# Side-chain swaps in a nanobody against a DUF306 protein

The target was a DUF306 domain-containing protein from Neoroseomonas.

Target sequence: MPLSRRSAMLACLALTAAPAAFAQAPSNLSGHWRTDAIGAARLPATPHPDITFGAEGRAYGSSGCSRFMGGFTLDGAALRFDPIAGTRMACEPPAMEVEQRFLDALAAVRGWRLEGPALLLTDGTGATVLRLLRAEAG

Starting nanobody, numbered sequentially along the chain: QVQLVESGGGLVQAGGSLRLSCVVSGSFSDLYFMGWYRQAPGKQRELVAAIESLGITQYVDSVKGRFTISKDNAKKTVYLQMNSLKPEDTADYFCNLLILGARNPEVWGQGTQVTVSS

Modelled complex:
């Protein structure tokens, strides 16, 4: 948490002196990813939500039924999404259920790591809530 | 604040075309969804088409190939071109703006009636 301009000189401890920088996803995180699993549950044949980690801490994609967009913050292996906004498309099951599971999982994300070709998004206990693979062109 | 003004609704025969417009006034962030929802009598409001700030579009299956959403950033206007209209397209059509990160993130227009006669 950066020091506020108003209180920097009065009572702030120098616990963290690192300068604030724009959150840019590193090259091994940035780009387009397709969901392979949500938690332990296997996805149906369709839909498979996707997410792009874009410029300036912006993520966007498909939750399986609706489009979504939201901010994210990144500090090393720590990752957190801001509240996600999305369209409210009405879809038949299983797409609506996949959408809810995907959005719930995004809200729980607190970290990330790579495991081979997979991106694992993890919750506060370190449990994987989303497993993704890089999306091919398109 | 941000306001939406729709126009372009009316009565049209089946097979005809209409173009809806939604003019946005006011300032808002560059991260948003805009779209058209419709509500027929006795039914819930449903998304028809959306366009996001990055230009990606989405359509409900029943209008794919017939309706086109587009935007003109200079005019701050979102359009819905409706071709090959069917009686089941009869509804009130509402423009919607959803602004990411705003305290009051959602803005609705007043609606414009589209009636498609057989």
């Amino acid at each position: 948490m950066p020091l506020s301009r108003r209180s920097a000189m009065l009572a702030c401890l120098a616990l963290t002196a690192a300068p604030a920088a724009f959150a840019q996803a590193p090259s091994n995180l940035s780009g387009h990813w397709r969901t392979d699993a949500i938690g332990a549950a296997r996805l149906p044949a369709t839909p498979h939500p996707d997410i792009t980690f874009g410029a300036e801490g912006r993520a966007y994609g498909s939750s399986g039924c609706s489009r979504f967009m939201g901010g994210f913050t990144l500090d090393g292996a720590a990752l957190r999404f801001d509240p996600i906004a999305g369209t409210r498309m009405a879809c038949e099951p299983p797409a609506m259920e996949v959408e809810q599971r995907f959005l719930d999982a995004l809200a729980a994300v607190r970290g990330w790591r790579l495991e081979g070709p997979a991106l694992l998004l993890t919750d506060g206990t370190g449990a994987t809530v989303l497993r993704l693979l890089r999306a091919e062109a398109g | 604040q941000v306001q939406l003004v729709e126009s372009g609704g009316g009565l049209v025969q089946a097979g005809g075309s209409l173009r809806l417009s939604c003019v946005v006034s006011g300032s808002f962030s560059d991260l948003y969804f805009m779209g058209w929802y419709r509500q027929a009598p006795g039914k819930q409001r449903e998304l028809v088409a959306a366009i996001e700030s990055l230009g990606i579009t989405q359509y409900v299956d029943s209008v794919k190939g017939r309706f086109t959403i587009s935007k003109d950033n200079a005019k701050k206007t979102v359009y819905l071109q409706m071709n090959s209209l069917k009686p089941e397209d009869t509804a009130d059509y509402f423009c919607n703006l959803l602004i990411l990160g705003a305290r009051n993130p959602e803005v609705w227009g007043q609606g414009t009636q589209v009636t498609v006669s057989s």

All structures and effects on binding described here came from computational prediction, and none was measured in a laboratory.

## S to W at position 53 and Q to Y at position 58

These CDR2 swaps were predicted to be strongly deleterious. In the starting binder, Q58 hydrogen-bonded to the target's T87 and C65 backbone and lay against R67 and M89, while S53 only grazed target M69. The variant could not be placed reliably, so its contacts were unknown. Tyrosine may have broken the glutamine's polar network, or tryptophan may have been too bulky.

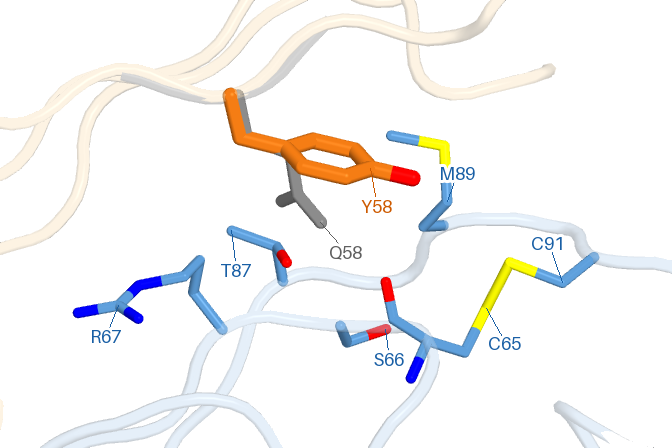
Q to Y at position 58, overlaid on the earlier pose, with the old side chain gray, the new one orange, and target residues including C65, R67, T87 and M89 blue. Dashes in these pictures mark polar contacts in a single prediction; only those that persist from model to model count as bonds in the text.

## L to H at position 98

Histidine at this CDR3 position was expected to reduce affinity sharply. The binder's L98 had rested on target A85 and G86, and no dependable binding arrangement emerged after the swap. A polar ring apparently did not fit there with the rest of the loop unchanged. The starting design remained the parent sequence.

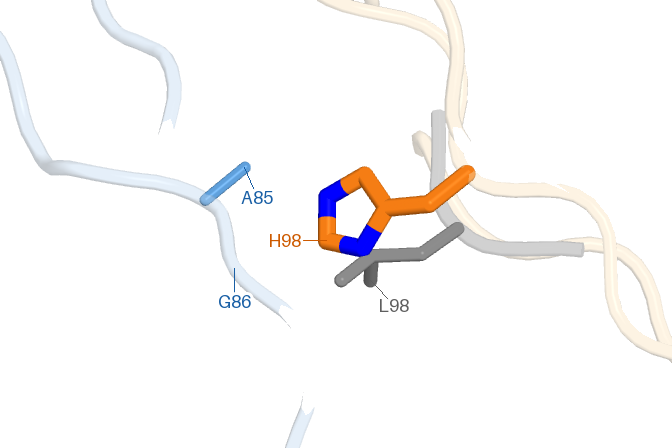
L to H at position 98, beside target A85 and G86.

## L to A at position 100

Shortening this CDR3 side chain was predicted to be beneficial. Leucine had contacted target M69, G70 and A85, whereas alanine kept only M69, and binder L31 now reached target G70. A gain from a smaller residue suggested that leucine had crowded this surface. The variant became the parent sequence.

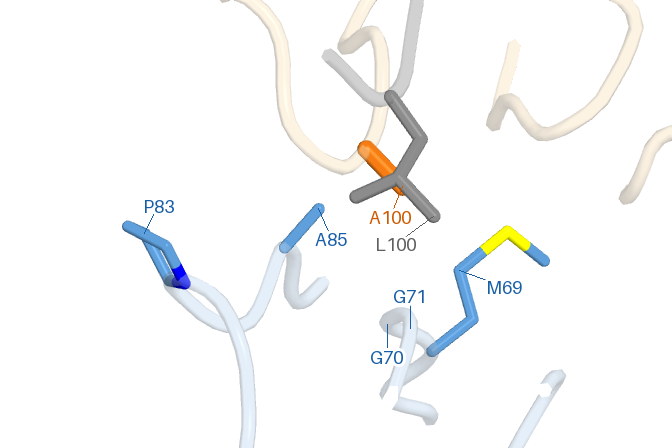
L to A at position 100, with target M69, G70 and A85.

## F to W at position 33 and L to G at position 98

A large reduction in affinity was expected from this pair. In CDR1, F33 had spanned the target strand from R67 to M69 and the loop from A85 to T87, but tryptophan retained only M69, G86 and T87. Glycine, lacking a side chain, gave up the contacts of binder L98 with target A85 and G86. Binder Y37 gained a hydrogen bond to the target's T87 backbone, which seemingly could not offset the thinner central packing. Either swap could have been responsible.

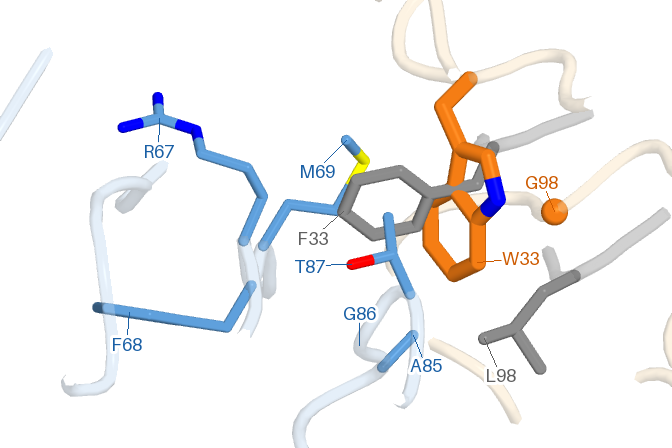
F to W at position 33 and L to G at position 98, with target R67 to M69 and A85 to T87.

## L to H at position 98 and I to V at position 99

Together, these CDR3 swaps were expected to enhance affinity, and both entered the parent sequence. H98 stayed against target A85 and hydrogen-bonded to the G86 backbone, which a leucine side chain cannot do. V99, like isoleucine, merely brushed target A85. Further along the binder loop, A100 traded target M69 for I84, and G101 formed a backbone-to-backbone hydrogen bond with target P83.

The same histidine had been predicted to be strongly deleterious in the second round. Alanine at position 100 may have let the loop settle where the ring could find its partner, although a contribution from valine could not be excluded.

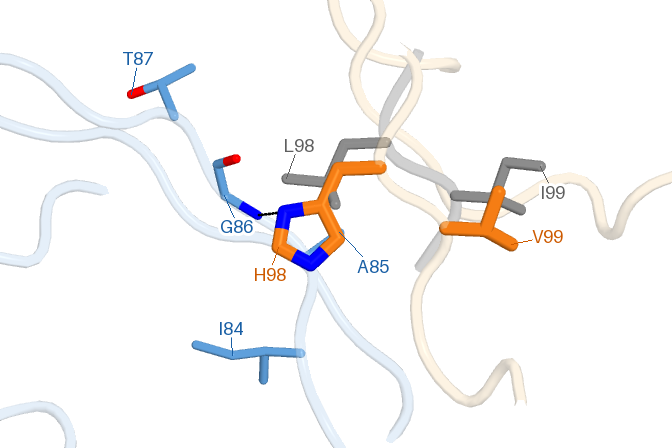
L to H at position 98 and I to V at position 99, along target I84 to T87.

## F to L at position 33 and Q to N at position 58

This round's swaps were predicted to be highly deleterious. L33 touched target M69, A85 and G86 but lost R67, F68 and T87. N58 kept contact with target R67, while the hydrogen bonds to C65 and T87 and the packing against M89 disappeared. Asparagine carries glutamine's amide on a shorter arm, so insufficient reach was a plausible cause, though this round did not separate the swaps.

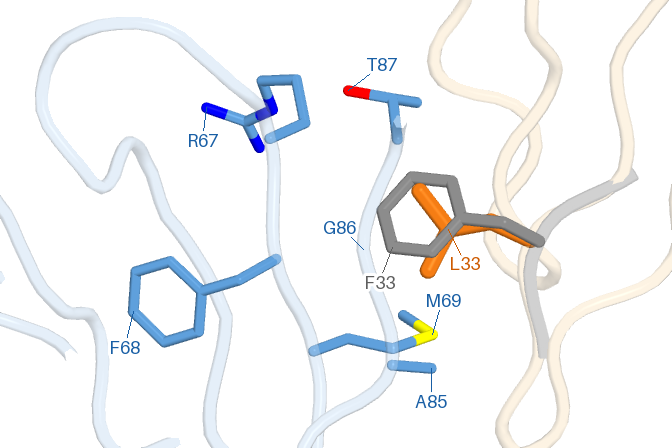
F to L at position 33, near target R67, M69, A85 and G86.

## L to S at position 54 and I to V at position 56

Trimming both CDR2 residues was expected to reduce affinity. In the parent sequence, I56 lay against target Y60, and L54 skimmed target R58 and Y60. Neither replacement held a lasting contact, and binder V60 also parted from target M89. The target's aromatic ring seemed to need nonpolar neighbours long enough to cover it.

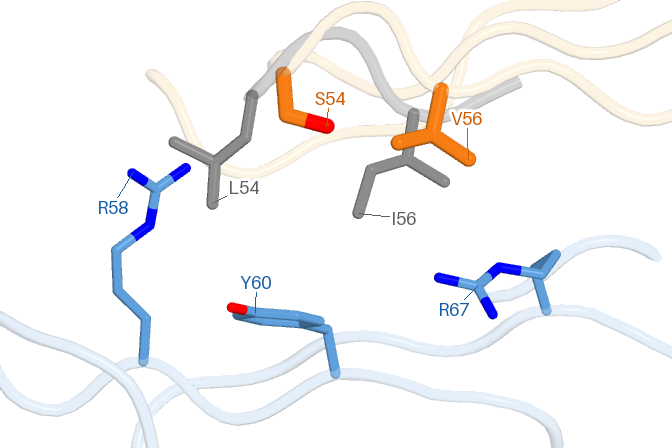
L to S at position 54 and I to V at position 56, with target R58, Y60 and R67.

## Y to N at position 59 and G to F at position 101

The combination was predicted to be strongly deleterious. Position 59, in CDR2, had only a glancing contact with target M89 before and after. In CDR3, F101 met target G71 and D82, but glycine's backbone hydrogen bond to P83 was gone, as was the contact of binder A100 with target I84. The large ring may have displaced a loop that depended on glycine's small size and flexibility, though the other swap may also have cost something.

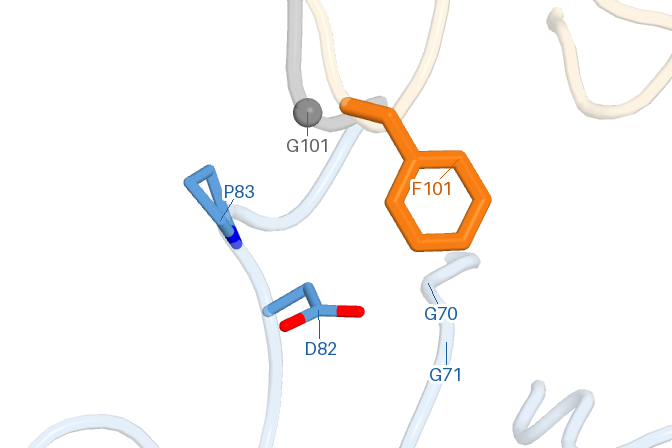
G to F at position 101, near target G71, D82 and P83.

## L to E at position 31

Glutamate at this CDR1 position was expected to reduce affinity. Leucine had touched target R58, M69 and G70. Glutamate kept R58 and M69 and added a salt bridge to R58, but elsewhere binder Q58 lost its bond to target C65, and binder A100 left target I84. The new charge pair possibly did not repay the cost of stripping water from a carboxylate, particularly as binder D30 already offered that arginine a partner.

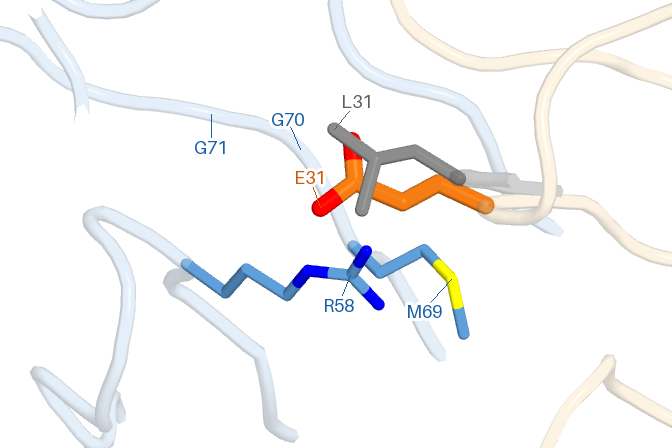
L to E at position 31, with target R58, M69 and G70.

## F to L at position 33 and R to P at position 103

This pair was predicted to be beneficial and was carried into the parent sequence. L33 contacted target R67, A85 and G86, giving up phenylalanine's reach to F68, M69 and T87. Nearby, binder E52 shifted its packing from target M69 to R67, and binder L54 took up M69. Neither arginine nor proline at position 103 engaged the target steadily.

The contacts did not clearly explain the gain. Proline might have stiffened CDR3, or leucine might have let its neighbours settle. Because leucine was acceptable here, suspicion for the sixth round's outcome fell more heavily on N58.

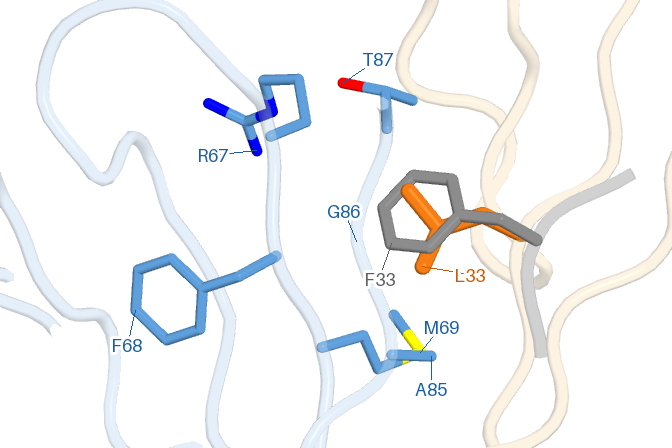
F to L at position 33, facing target R67 to M69 and A85 to T87.

## S to G at position 53 and I to V at position 56

Reduced affinity was expected from these CDR2 swaps. Position 53 stayed at the fringe of target M69. Valine lost isoleucine's contact with target Y60 and only grazed R67, from which binder L33 also withdrew. As in the seventh round, shortening position 56 coincided with a poorer prediction, although valine was never tested alone and glycine could have loosened the loop.

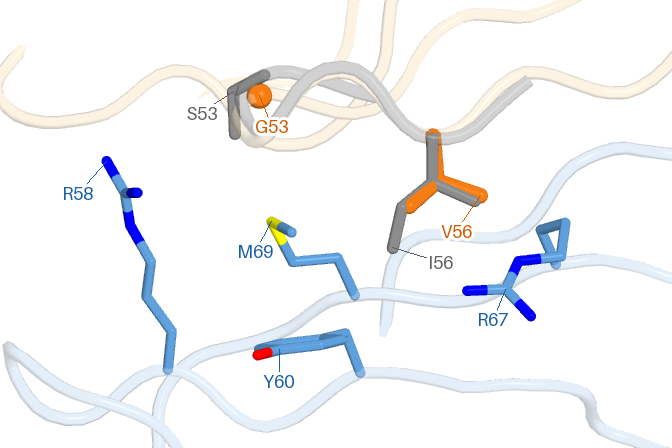
S to G at position 53 and I to V at position 56, near target Y60, R67 and M69.

## M to I at position 34

This CDR1 swap was predicted to be neutral, and the parent sequence kept methionine. Neither side chain made a sustained contact with the target, consistent with a position that usually faces the nanobody core. Changes elsewhere, including a contact between binder L33 and target M69, brought no clear net gain.

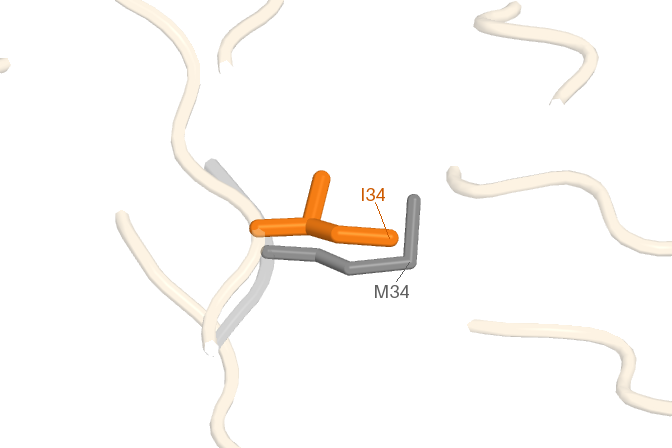
M to I at position 34, with no target residue close enough to be drawn.

## A to L at position 100

Restoring the original leucine was expected to reduce affinity greatly. Alanine had sat against target I84 and A85, whereas leucine lay on M69 and G70. Binder D30 lost its salt bridge to target R58, and binder L33 slipped from target R67 and A85 toward T87. Like the third round, this isolated swap suggested that bulk at position 100 disturbed the seating of the wider interface.

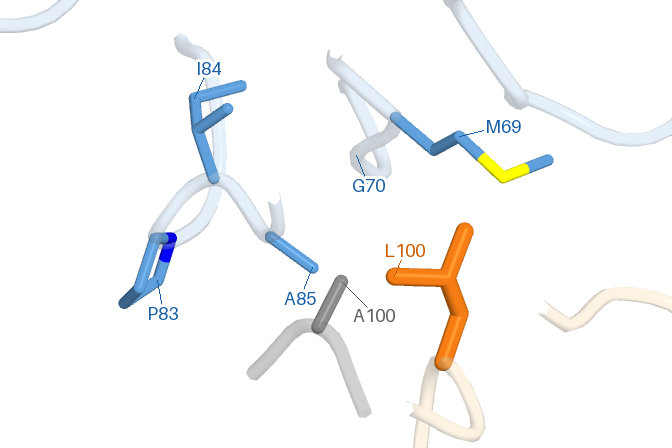
A to L at position 100, with target M69, G70, I84 and A85.

## L to E at position 33 and E to D at position 52

These swaps in CDR1 and CDR2 were predicted to be severely deleterious. L33 had covered target R67, A85 and G86, and E52 had formed a salt bridge with that same arginine. No trustworthy model of the new complex was obtained. Burying a charge at a site that had accepted nonpolar residues was one likely penalty, and the shorter reach of aspartate was another.

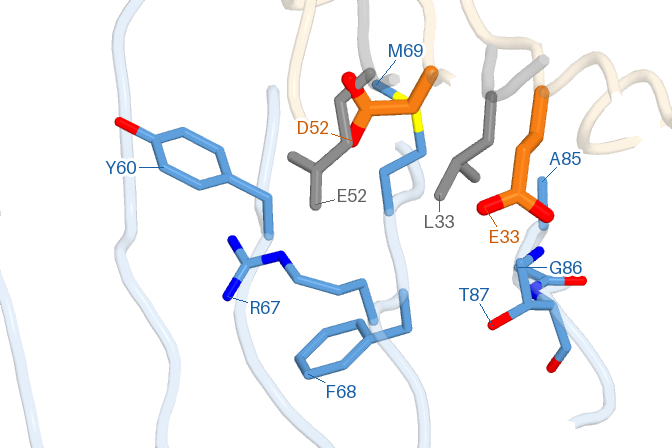
L to E at position 33 and E to D at position 52, near target R67, M69, A85 and G86.

## H to F at position 98 and E to H at position 106

Affinity was expected to fall steeply with this CDR3 pair. In the parent sequence, H98 bonded to the target's G86 backbone and E106 formed a salt bridge with target R88. The variant's placement was too uncertain to interpret. Phenylalanine cannot supply that hydrogen bond and histidine lacks a negative charge, so either loss could have mattered.

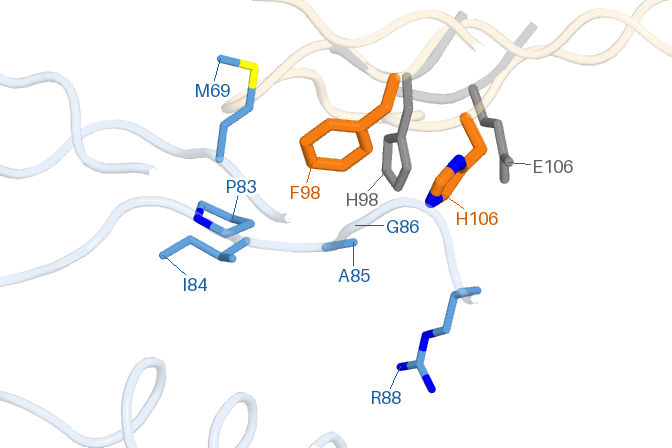
H to F at position 98 and E to H at position 106, with target A85, G86 and R88.

## L to D at position 31 and Y to L at position 32

The adjacent CDR1 swaps were predicted to be strongly deleterious. D31 replaced leucine's packing against target R58 with a salt bridge, but binder D30 lost its own bridge to that residue. Binder L33 and E52 also ceased to pack against target R67. Position 32 remained marginal to target M69. As with glutamate earlier, an acid at position 31 appeared a poor trade for nonpolar contact, although removing the tyrosine may also have altered the loop.

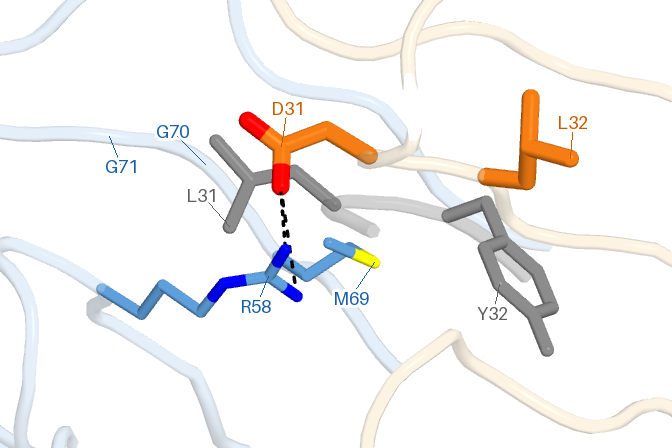
L to D at position 31 and Y to L at position 32, near target R58, M69 and G70.

## D to L at position 30 and H to K at position 98

A major reduction in affinity was expected in this round. D30 had paired with target R58, and H98 had fitted against target A85 and G86. The variant found no convincing position on the target, leaving only a chemical inference: leucine could not keep the salt bridge, and lysine brought a flexible positive charge to an arginine-rich surface.

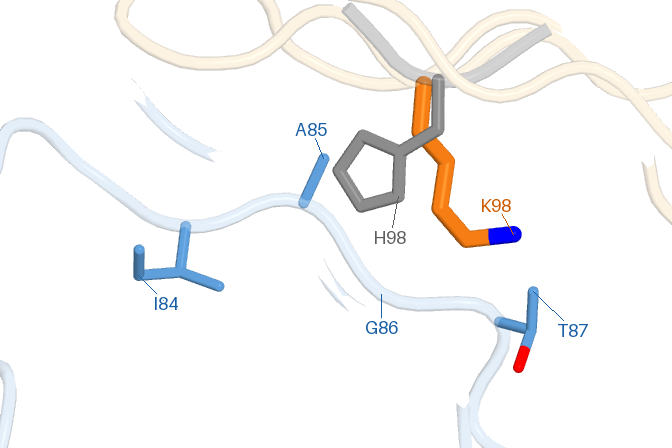
H to K at position 98, beside target I84 to T87.

## Y to E at position 59

This CDR2 swap was predicted to be deleterious. Tyrosine had only skimmed target M89, and glutamate made no persistent contact, so direct interactions explained little. The neighbouring binder residue Q58 lost its packing against target R67, which hinted that tyrosine helped to position it.

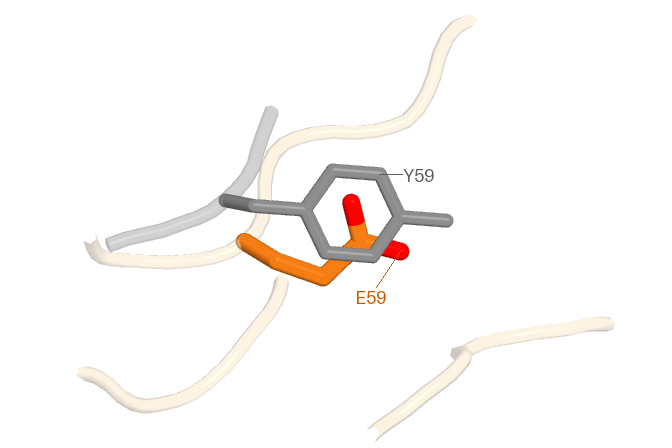
Y to E at position 59, with no target residue near enough to be shown.

## The resulting design and the target's preferences

The best design was the parent sequence established in the tenth round, which was expected to have much higher affinity than the start. It carried F to L at position 33, L to H at position 98, I to V at position 99, L to A at position 100 and R to P at position 103.

Final sequence: QVQLVESGGGLVQAGGSLRLSCVVSGSFSDLYLMGWYRQAPGKQRELVAAIESLGITQYVDSVKGRFTISKDNAKKTVYLQMNSLKPEDTADYFCNLHVAGAPNPEVWGQGTQVTVSS

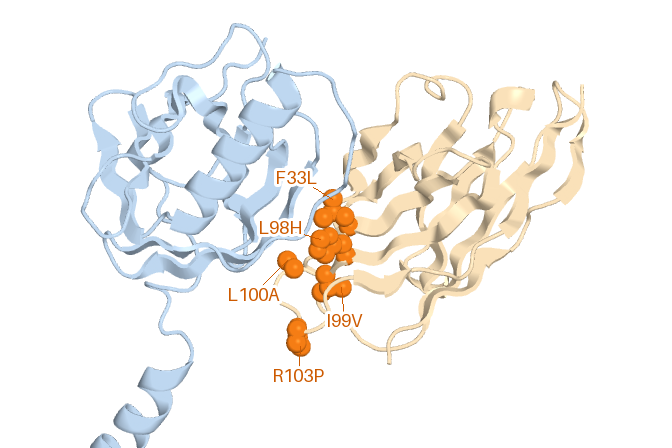
The whole final complex, with the target pale blue, the binder pale orange, and side chains that differ from the start as orange spheres.

The predictions favored a CDR3 lying close along the target loop from P83 to G86. That meant a small side chain at binder position 100, the best isolated preference, together with glycine at 101 and, in that setting, a hydrogen-bonding histidine at 98. V99 and P103 accompanied gains but were never assessed alone.

Around this segment, the favored binder paired D30, E52 and E106 with target R58, R67 and R88, respectively, and used the full length of Q58 to reach target C65 and T87. Nonpolar residues supplied much of the rest: binder L33 at the centre, L31 against target R58, L54 and I56 over target Y60, and framework L47 and V60 against target M89. Framework Y37 added a hydrogen bond to the target's R88 backbone.

The predictions argued against bulk at binder position 100 and against acids at 31 or 59. With less certainty, because the swaps came in pairs, they also disfavored bulk at 101, charge at 33 or 98, shorter side chains at 52, 54, 56 or 58, and removal of the acids that met the target's arginines.